User: How does this 76-residue minibinder sit on its target, a bacterial YgjP-like metallopeptidase domain-containing protein?
Target: MAEQQQKSDFKKRVRYWAEKLEVKVVWLGVRPMRNKWASCSTNGHLNFNTELLELDRDLWDYVIVHELLHFFVPNHGKLWKSLMRAHLGDYEKMEERVLKKGRERGRPDFRHRQGHRLP
Starting design: SEEEEEEDGEPEEENEDAGLSPAQRRARFRAAERRKYRMLEELGLSEEDLAEFRRNMRSKRAMYVAGKMALPFTVN

Expert: All structures and binding effects here are computed, not measured. The binder's second and third helices cover a hydrophobic patch formed by target L21, F72, L79 and L83. At its rim, binder R35 and D49 form salt bridges with target E22 and K78, respectively. Binder P11 rests on target W27, and the tail lies near target T42 and F71. This design is the first reference, meaning the best so far.

User: Is it a worse binder after E to D at position 5 and F to W at position 73?

Expert: Yes, it is predicted to bind worse. Position 5 has no steady contact either way. Binder F73 lies against target F71 and F72, whereas tryptophan settles near target N35, K36 and W37 in a shifted pose. The larger ring may not fit the original site, though neither substitution is tested alone.

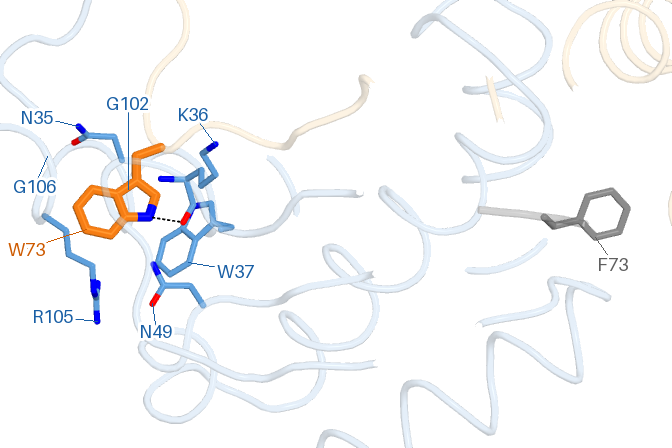
F to W at position 73 near target N35, K36 and W37, with the old binder overlaid on the new pose, old side chain gray, new orange and target residues blue. Throughout, dashed lines are the polar contacts of just the one model drawn; the description keeps to bonds found in a majority of the models.

User: Verdict on L to N at position 43?

Expert: Neutral in the prediction. Leucine in the second helix leans on target H87, which the polar asparagine only grazes. The pose shifts and the tail trades contacts, so this leucine seems dispensable.

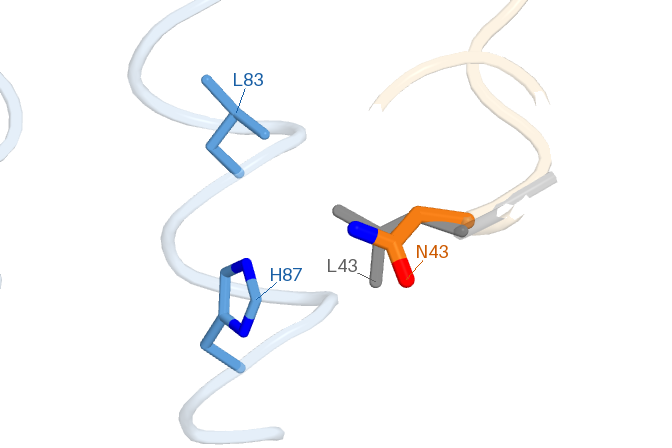
L to N at position 43, with target L83 and H87.

User: Do E to A at position 6 and E to K at position 16 improve on the reference?

Expert: No, the variant is predicted to be roughly equal. Binder E6 only brushes target W27 and R31, and neither new residue makes steady contact, which may explain why the charge changes matter little.

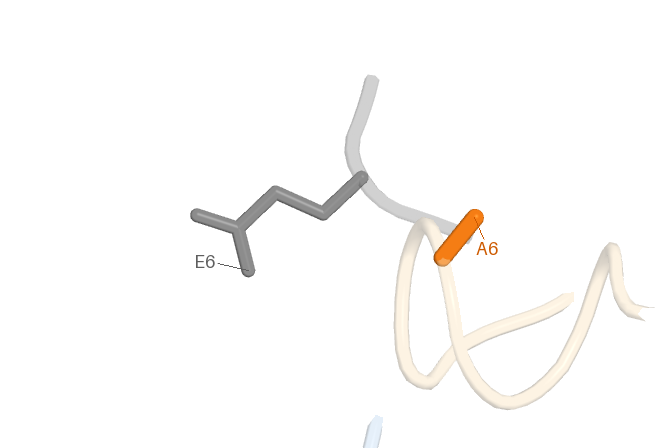
E to A at position 6, old binder overlaid on the new pose, with no target residue close enough to draw.

User: Do E to L at position 12 and A to P at position 70 weaken or strengthen the grip?

Expert: They strengthen the predicted grip, and this variant becomes the reference. Glutamate hardly reaches target V26, but leucine nestles against target R15, V25 and L28 and forms a backbone hydrogen bond with V26. Binder D8 also pairs with the backbone of target V30. Position 70 touches target N43 as before. A hydrophobic anchor along the target's strand plausibly helps, although the proline may contribute.

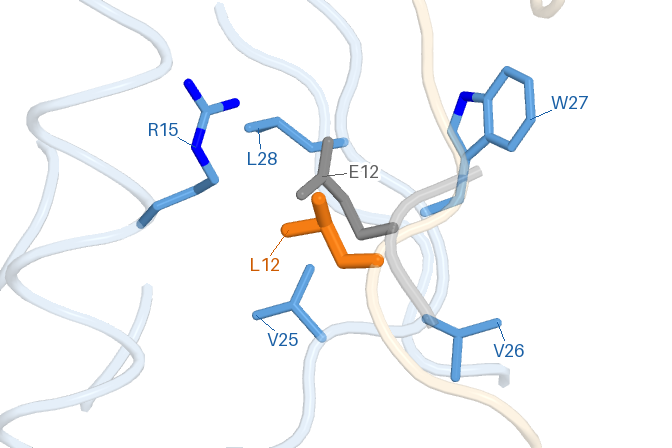
E to L at position 12, with target R15, V25, V26 and L28.

User: Characterise the effect of P to K at position 11, L to R at 12, L to R at 40 and M to Q at 57.

Expert: Strongly unfavourable: predicted binding suffers greatly. Position 11 leaves target W27, position 12 loses its steady contacts, and nearby backbone pairing comes undone. In the helices, R40 lies against target F72 and L83, while Q57 swaps packing on target F72 for a backbone hydrogen bond. Losing the strand anchor is a likely cause, but the substitutions cannot be separated.

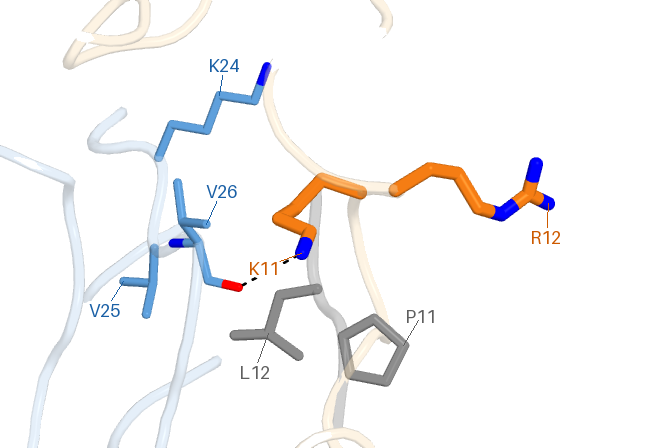
L to R at position 12 and P to K at 11, old binder overlaid on the new pose, with target K24, V25 and V26.

User: Does it bind worse after P to L at position 72?

Expert: No, it is predicted to bind better, and becomes the reference. This tail position keeps its backbone bond to target K24 and its contact with target F71, while leucine also reaches target N43 and G44. The longer side chain may fill that space more fully in this design.

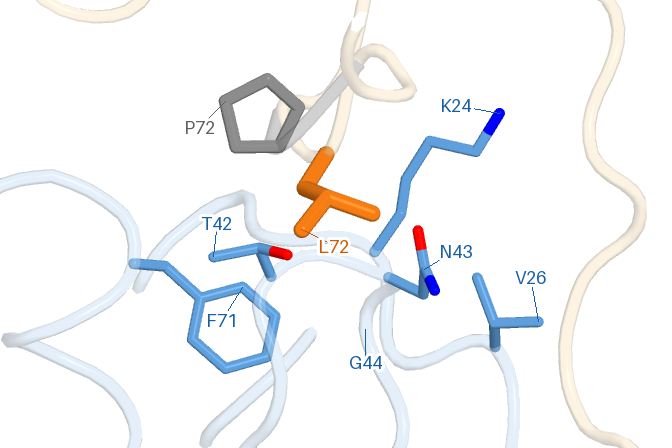
P to L at position 72, with target K24, N43, G44 and F71.

User: Verdict on K to Q at position 36?

Expert: Computed to be neutral. Like lysine, glutamine in the second helix hydrogen-bonds to the backbone of target L21 and E22 and touches target F72, so the positive charge appears unnecessary.

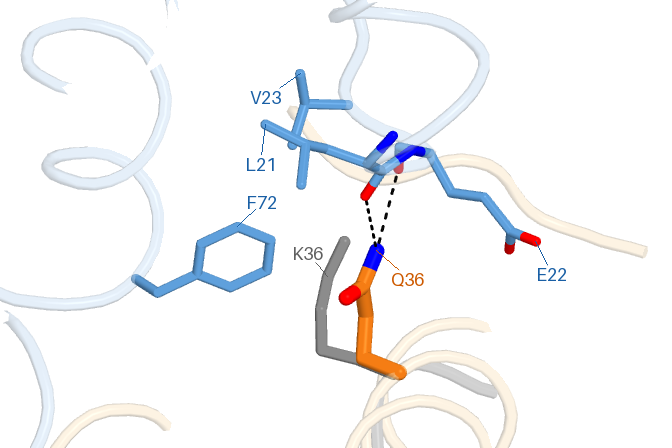
K to Q at position 36, with target L21, E22 and F72.

User: Do P to R at position 11, K to Q at 36, L to M at 40 and K to L at 60 improve on the reference?

Expert: Yes, a predicted improvement, and all are carried into the new reference. Binder R11 stays on target W27, and Q36 keeps its hydrogen bonds. M40 adds target F72 to its contact with L83. L60 gives up a hydrogen bond to target F71 but lies against target F72 and L118. Fuller hydrophobic cover may help; only the glutamine has been tested alone, without a gain.

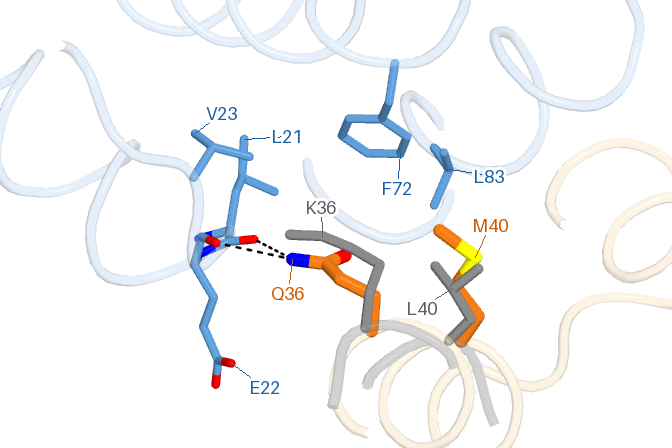
K to Q at position 36 and L to M at 40, with target L21, E22, F72 and L83.

User: Does L to S at position 45 weaken or strengthen the grip?

Expert: Neither, the modelled grip is essentially unchanged. Leucine between the helices touches target L83, while the small, polar serine has no steady partner, suggesting that contact is expendable.

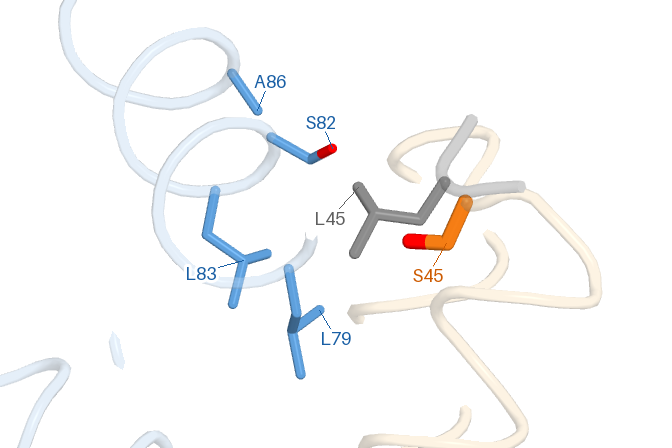
L to S at position 45, with target L79, S82 and L83.

User: Characterise the effect of E to K at position 13, L to M at 43, N to D at 56 and F to V at 73.

Expert: Unfavourable: predicted binding suffers. Binder K13 gains a backbone bond to target V26, but M43 loses target A86 and V73 loses target V23. D56 drops asparagine's hydrogen bond to the backbone of target F72, perhaps because aspartate cannot donate one. No single cause is isolated.

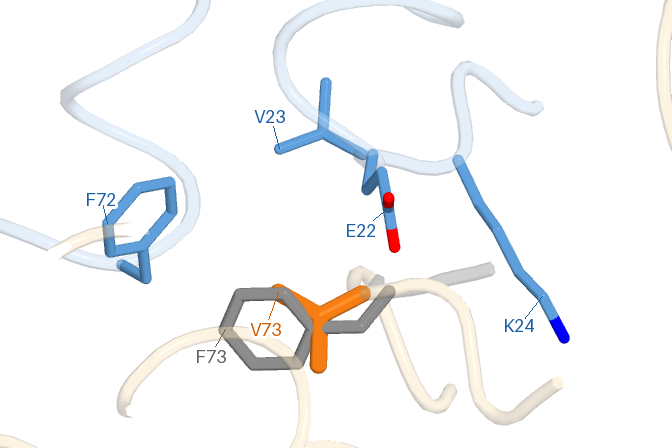
F to V at position 73, with target V23 and F72.

User: Is it a worse binder after E to S at position 13 and M to Q at 69?

Expert: No, it is expected to bind about the same. Serine keeps the contact with target K24 and adds a hydrogen bond to the target's V25 backbone. Glutamine touches target T42 as methionine does. Both loop positions seem to accept these polar replacements.

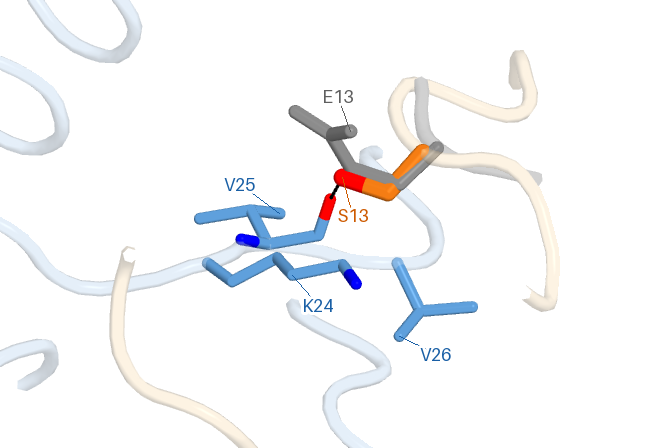
E to S at position 13, with target K24, V25 and V26.

User: Verdict on D to Q at position 8, R to L at 11, E to A at 52 and F to K at 73?

Expert: Highly detrimental in the prediction. Binder Q8 loses the backbone pairing with target V30, while L11 stays on target W27. A52 still touches target L79 but without the hydrogen bond. K73 leaves target V23 and F72 for V26, G44 and F71. A charge may suit that hydrophobic site poorly, though the other substitutions could share the blame.

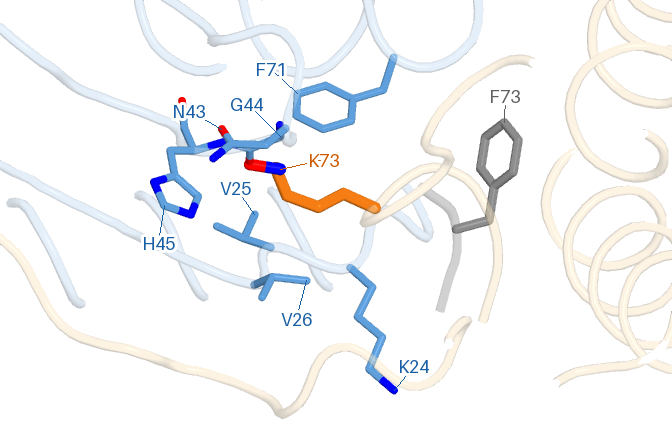
F to K at position 73, old binder overlaid on the new pose, with target K24, V26, G44 and F71.

User: Does M to A at position 40 improve on the reference?

Expert: No, the two are computed to be roughly equal. Alanine loses methionine's contacts with target F72 and L83, but binder Q36 now touches target F72 and may compensate. The methionine therefore seems unlikely to explain the earlier gain by itself.

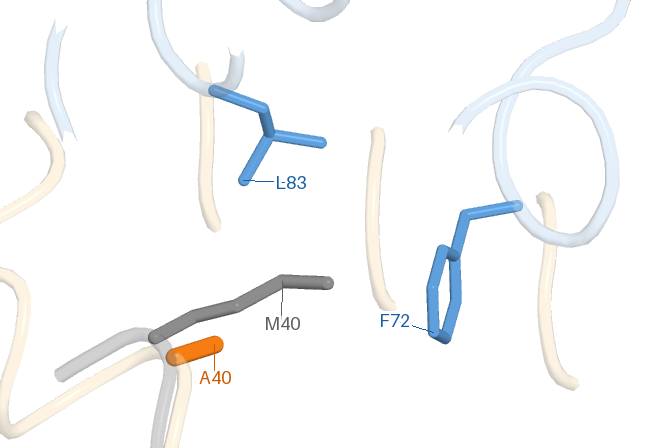
M to A at position 40, with target F72 and L83.

User: Do E to K at position 5, E to Q at 13, L to V at 43 and K to S at 68 weaken or strengthen the grip?

Expert: Neither, the predicted grip holds steady. Binder positions 5 and 68 have little or no contact before or after. Q13 adds target V26 to K24, and the shorter V43 keeps target A86 but loses H87. These look like peripheral positions.

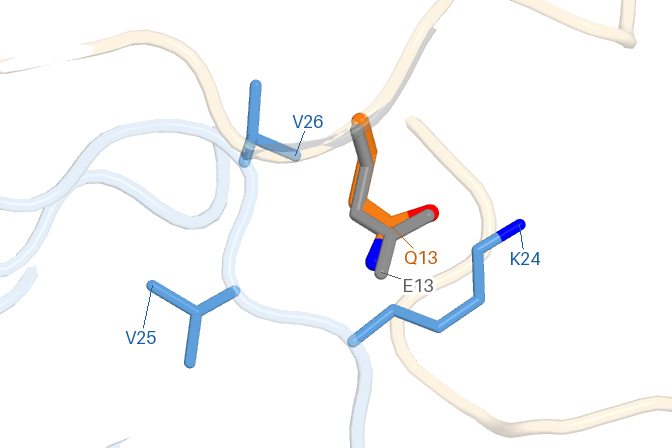
E to Q at position 13, with target K24, V25 and V26.

User: Characterise the effect of D to G at position 8, Q to A at 36, M to F at 40 and T to V at 74.

Expert: Neutral: modelled binding is unaltered. Binder G8 and V74 keep their backbone pairing with target V30 and E22, respectively, and F40 covers the same residues as methionine. The side-chain hydrogen bonds at positions 36 and 74 vanish, so they appear optional.

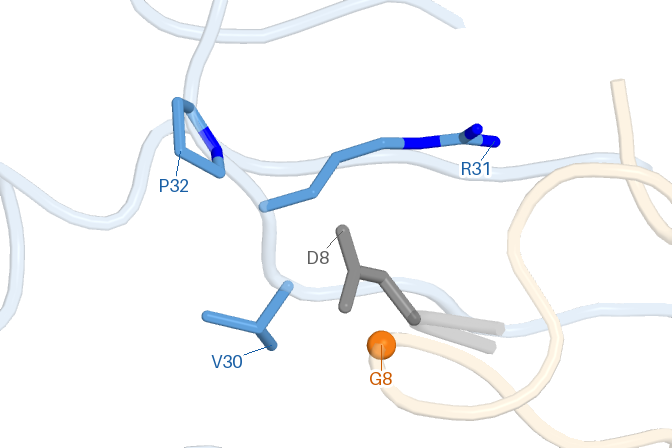
D to G at position 8, with target V30, R31 and P32.

User: Does it bind worse after E to R at position 16?

Expert: No, predicted binding is about the same. This loop glutamate only skims target K24, and arginine makes no steady contact, so there seems little to lose.

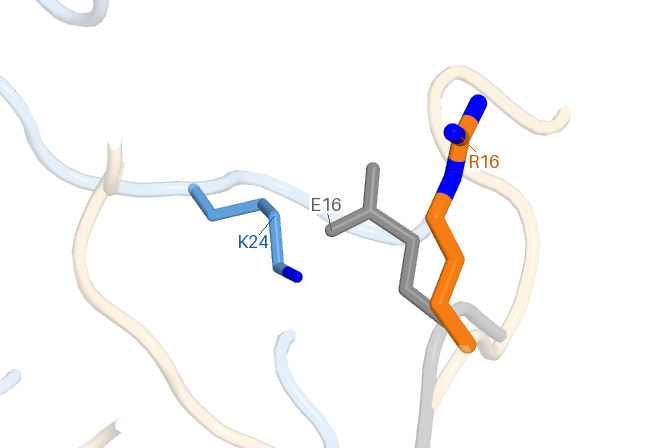
E to R at position 16, with target K24.

User: Verdict on L to V at position 12, F to I at 53, N to M at 56 and L to M at 60?

Expert: Predicted to be detrimental. Binder V12 preserves leucine's contacts. In the third helix, however, I53 moves from target F72 to L79, M56 loses the hydrogen bond to target F72, and M60 loses target L118. A looser hold around target F72 may be responsible.

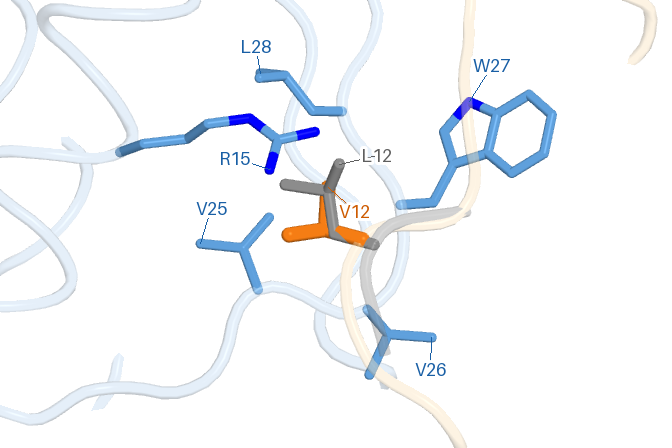
L to V at position 12, with target V25, V26 and L28.

User: Do M to L at position 40, L to M at 45, L to P at 72 and T to V at 74 improve on the reference?

Expert: No, they are computed to be roughly equal. Binder L40 loses target F72 and P72 loses target F71, while M45 gains target S82 and V74 gains target K24. The tail's backbone pairing survives. Leucine's earlier advantage at position 72 may be offset here or depend on context.

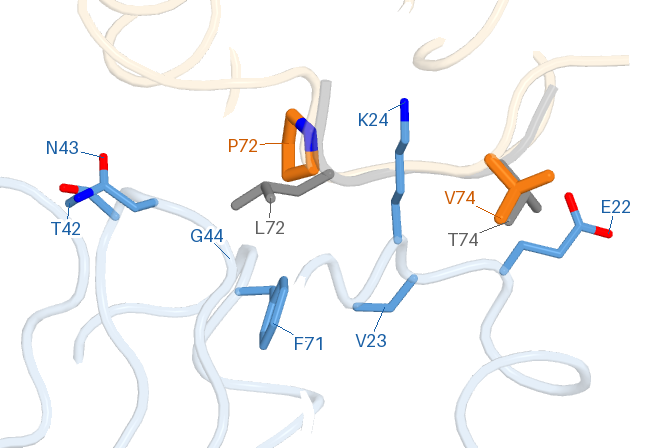
L to P at position 72 and T to V at 74, with target E22, K24 and F71.

User: Do D to N at position 8, D to Y at 49, E to D at 52 and L to N at 60 weaken or strengthen the grip?

Expert: They weaken the predicted grip. Binder N8 adds contacts with target K7 and R31, but Y49 forfeits the salt bridge to target K78. The shorter D52 scarcely reaches target L79, and the polar N60 leaves target F72 and L118. Any of these losses could matter.

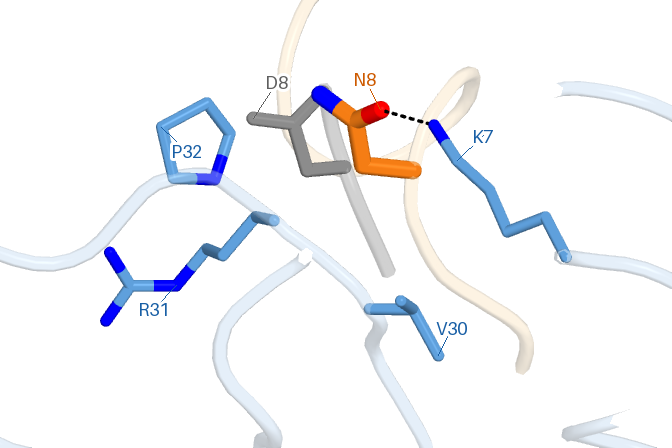
D to N at position 8, with target K7, V30 and R31.

User: Which design is best overall, and what does this target want?

Expert: The best carries R11, L12, Q36, M40, L60, P70 and L72. It is predicted to bind far better than the start, with a confidently modelled interface.
Final design: SEEEEEEDGERLEENEDAGLSPAQRRARFRAAERRQYRMMEELGLSEEDLAEFRRNMRSLRAMYVAGKMPLLFTVN

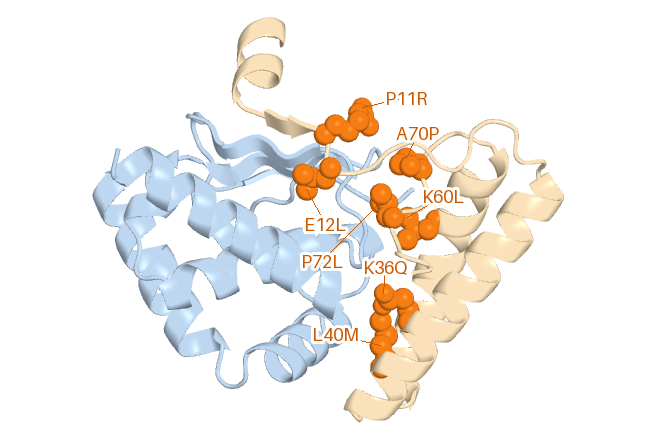
The final complex, with target pale blue, binder pale orange and side chains that differ from the start as orange spheres.

The predictions favour backbone pairing along the target's V26 to V30 stretch, anchored by hydrophobic L12 in the binder. They also favour covering target F72 with binder F53, L60 and F73, with N56 bonding to its backbone and D49 and E52 holding the rim at target K78 and L79. Leucine at binder position 72 gives the only gain from a lone substitution, though proline later proves tolerable. Binder positions 16, 36, 40, 43 and 45 are forgiving.

The predictions argue against a charge at binder position 12, a polar residue at 60, shortening E52, or replacing N56 or F73, although each of these warnings comes from variants with several substitutions.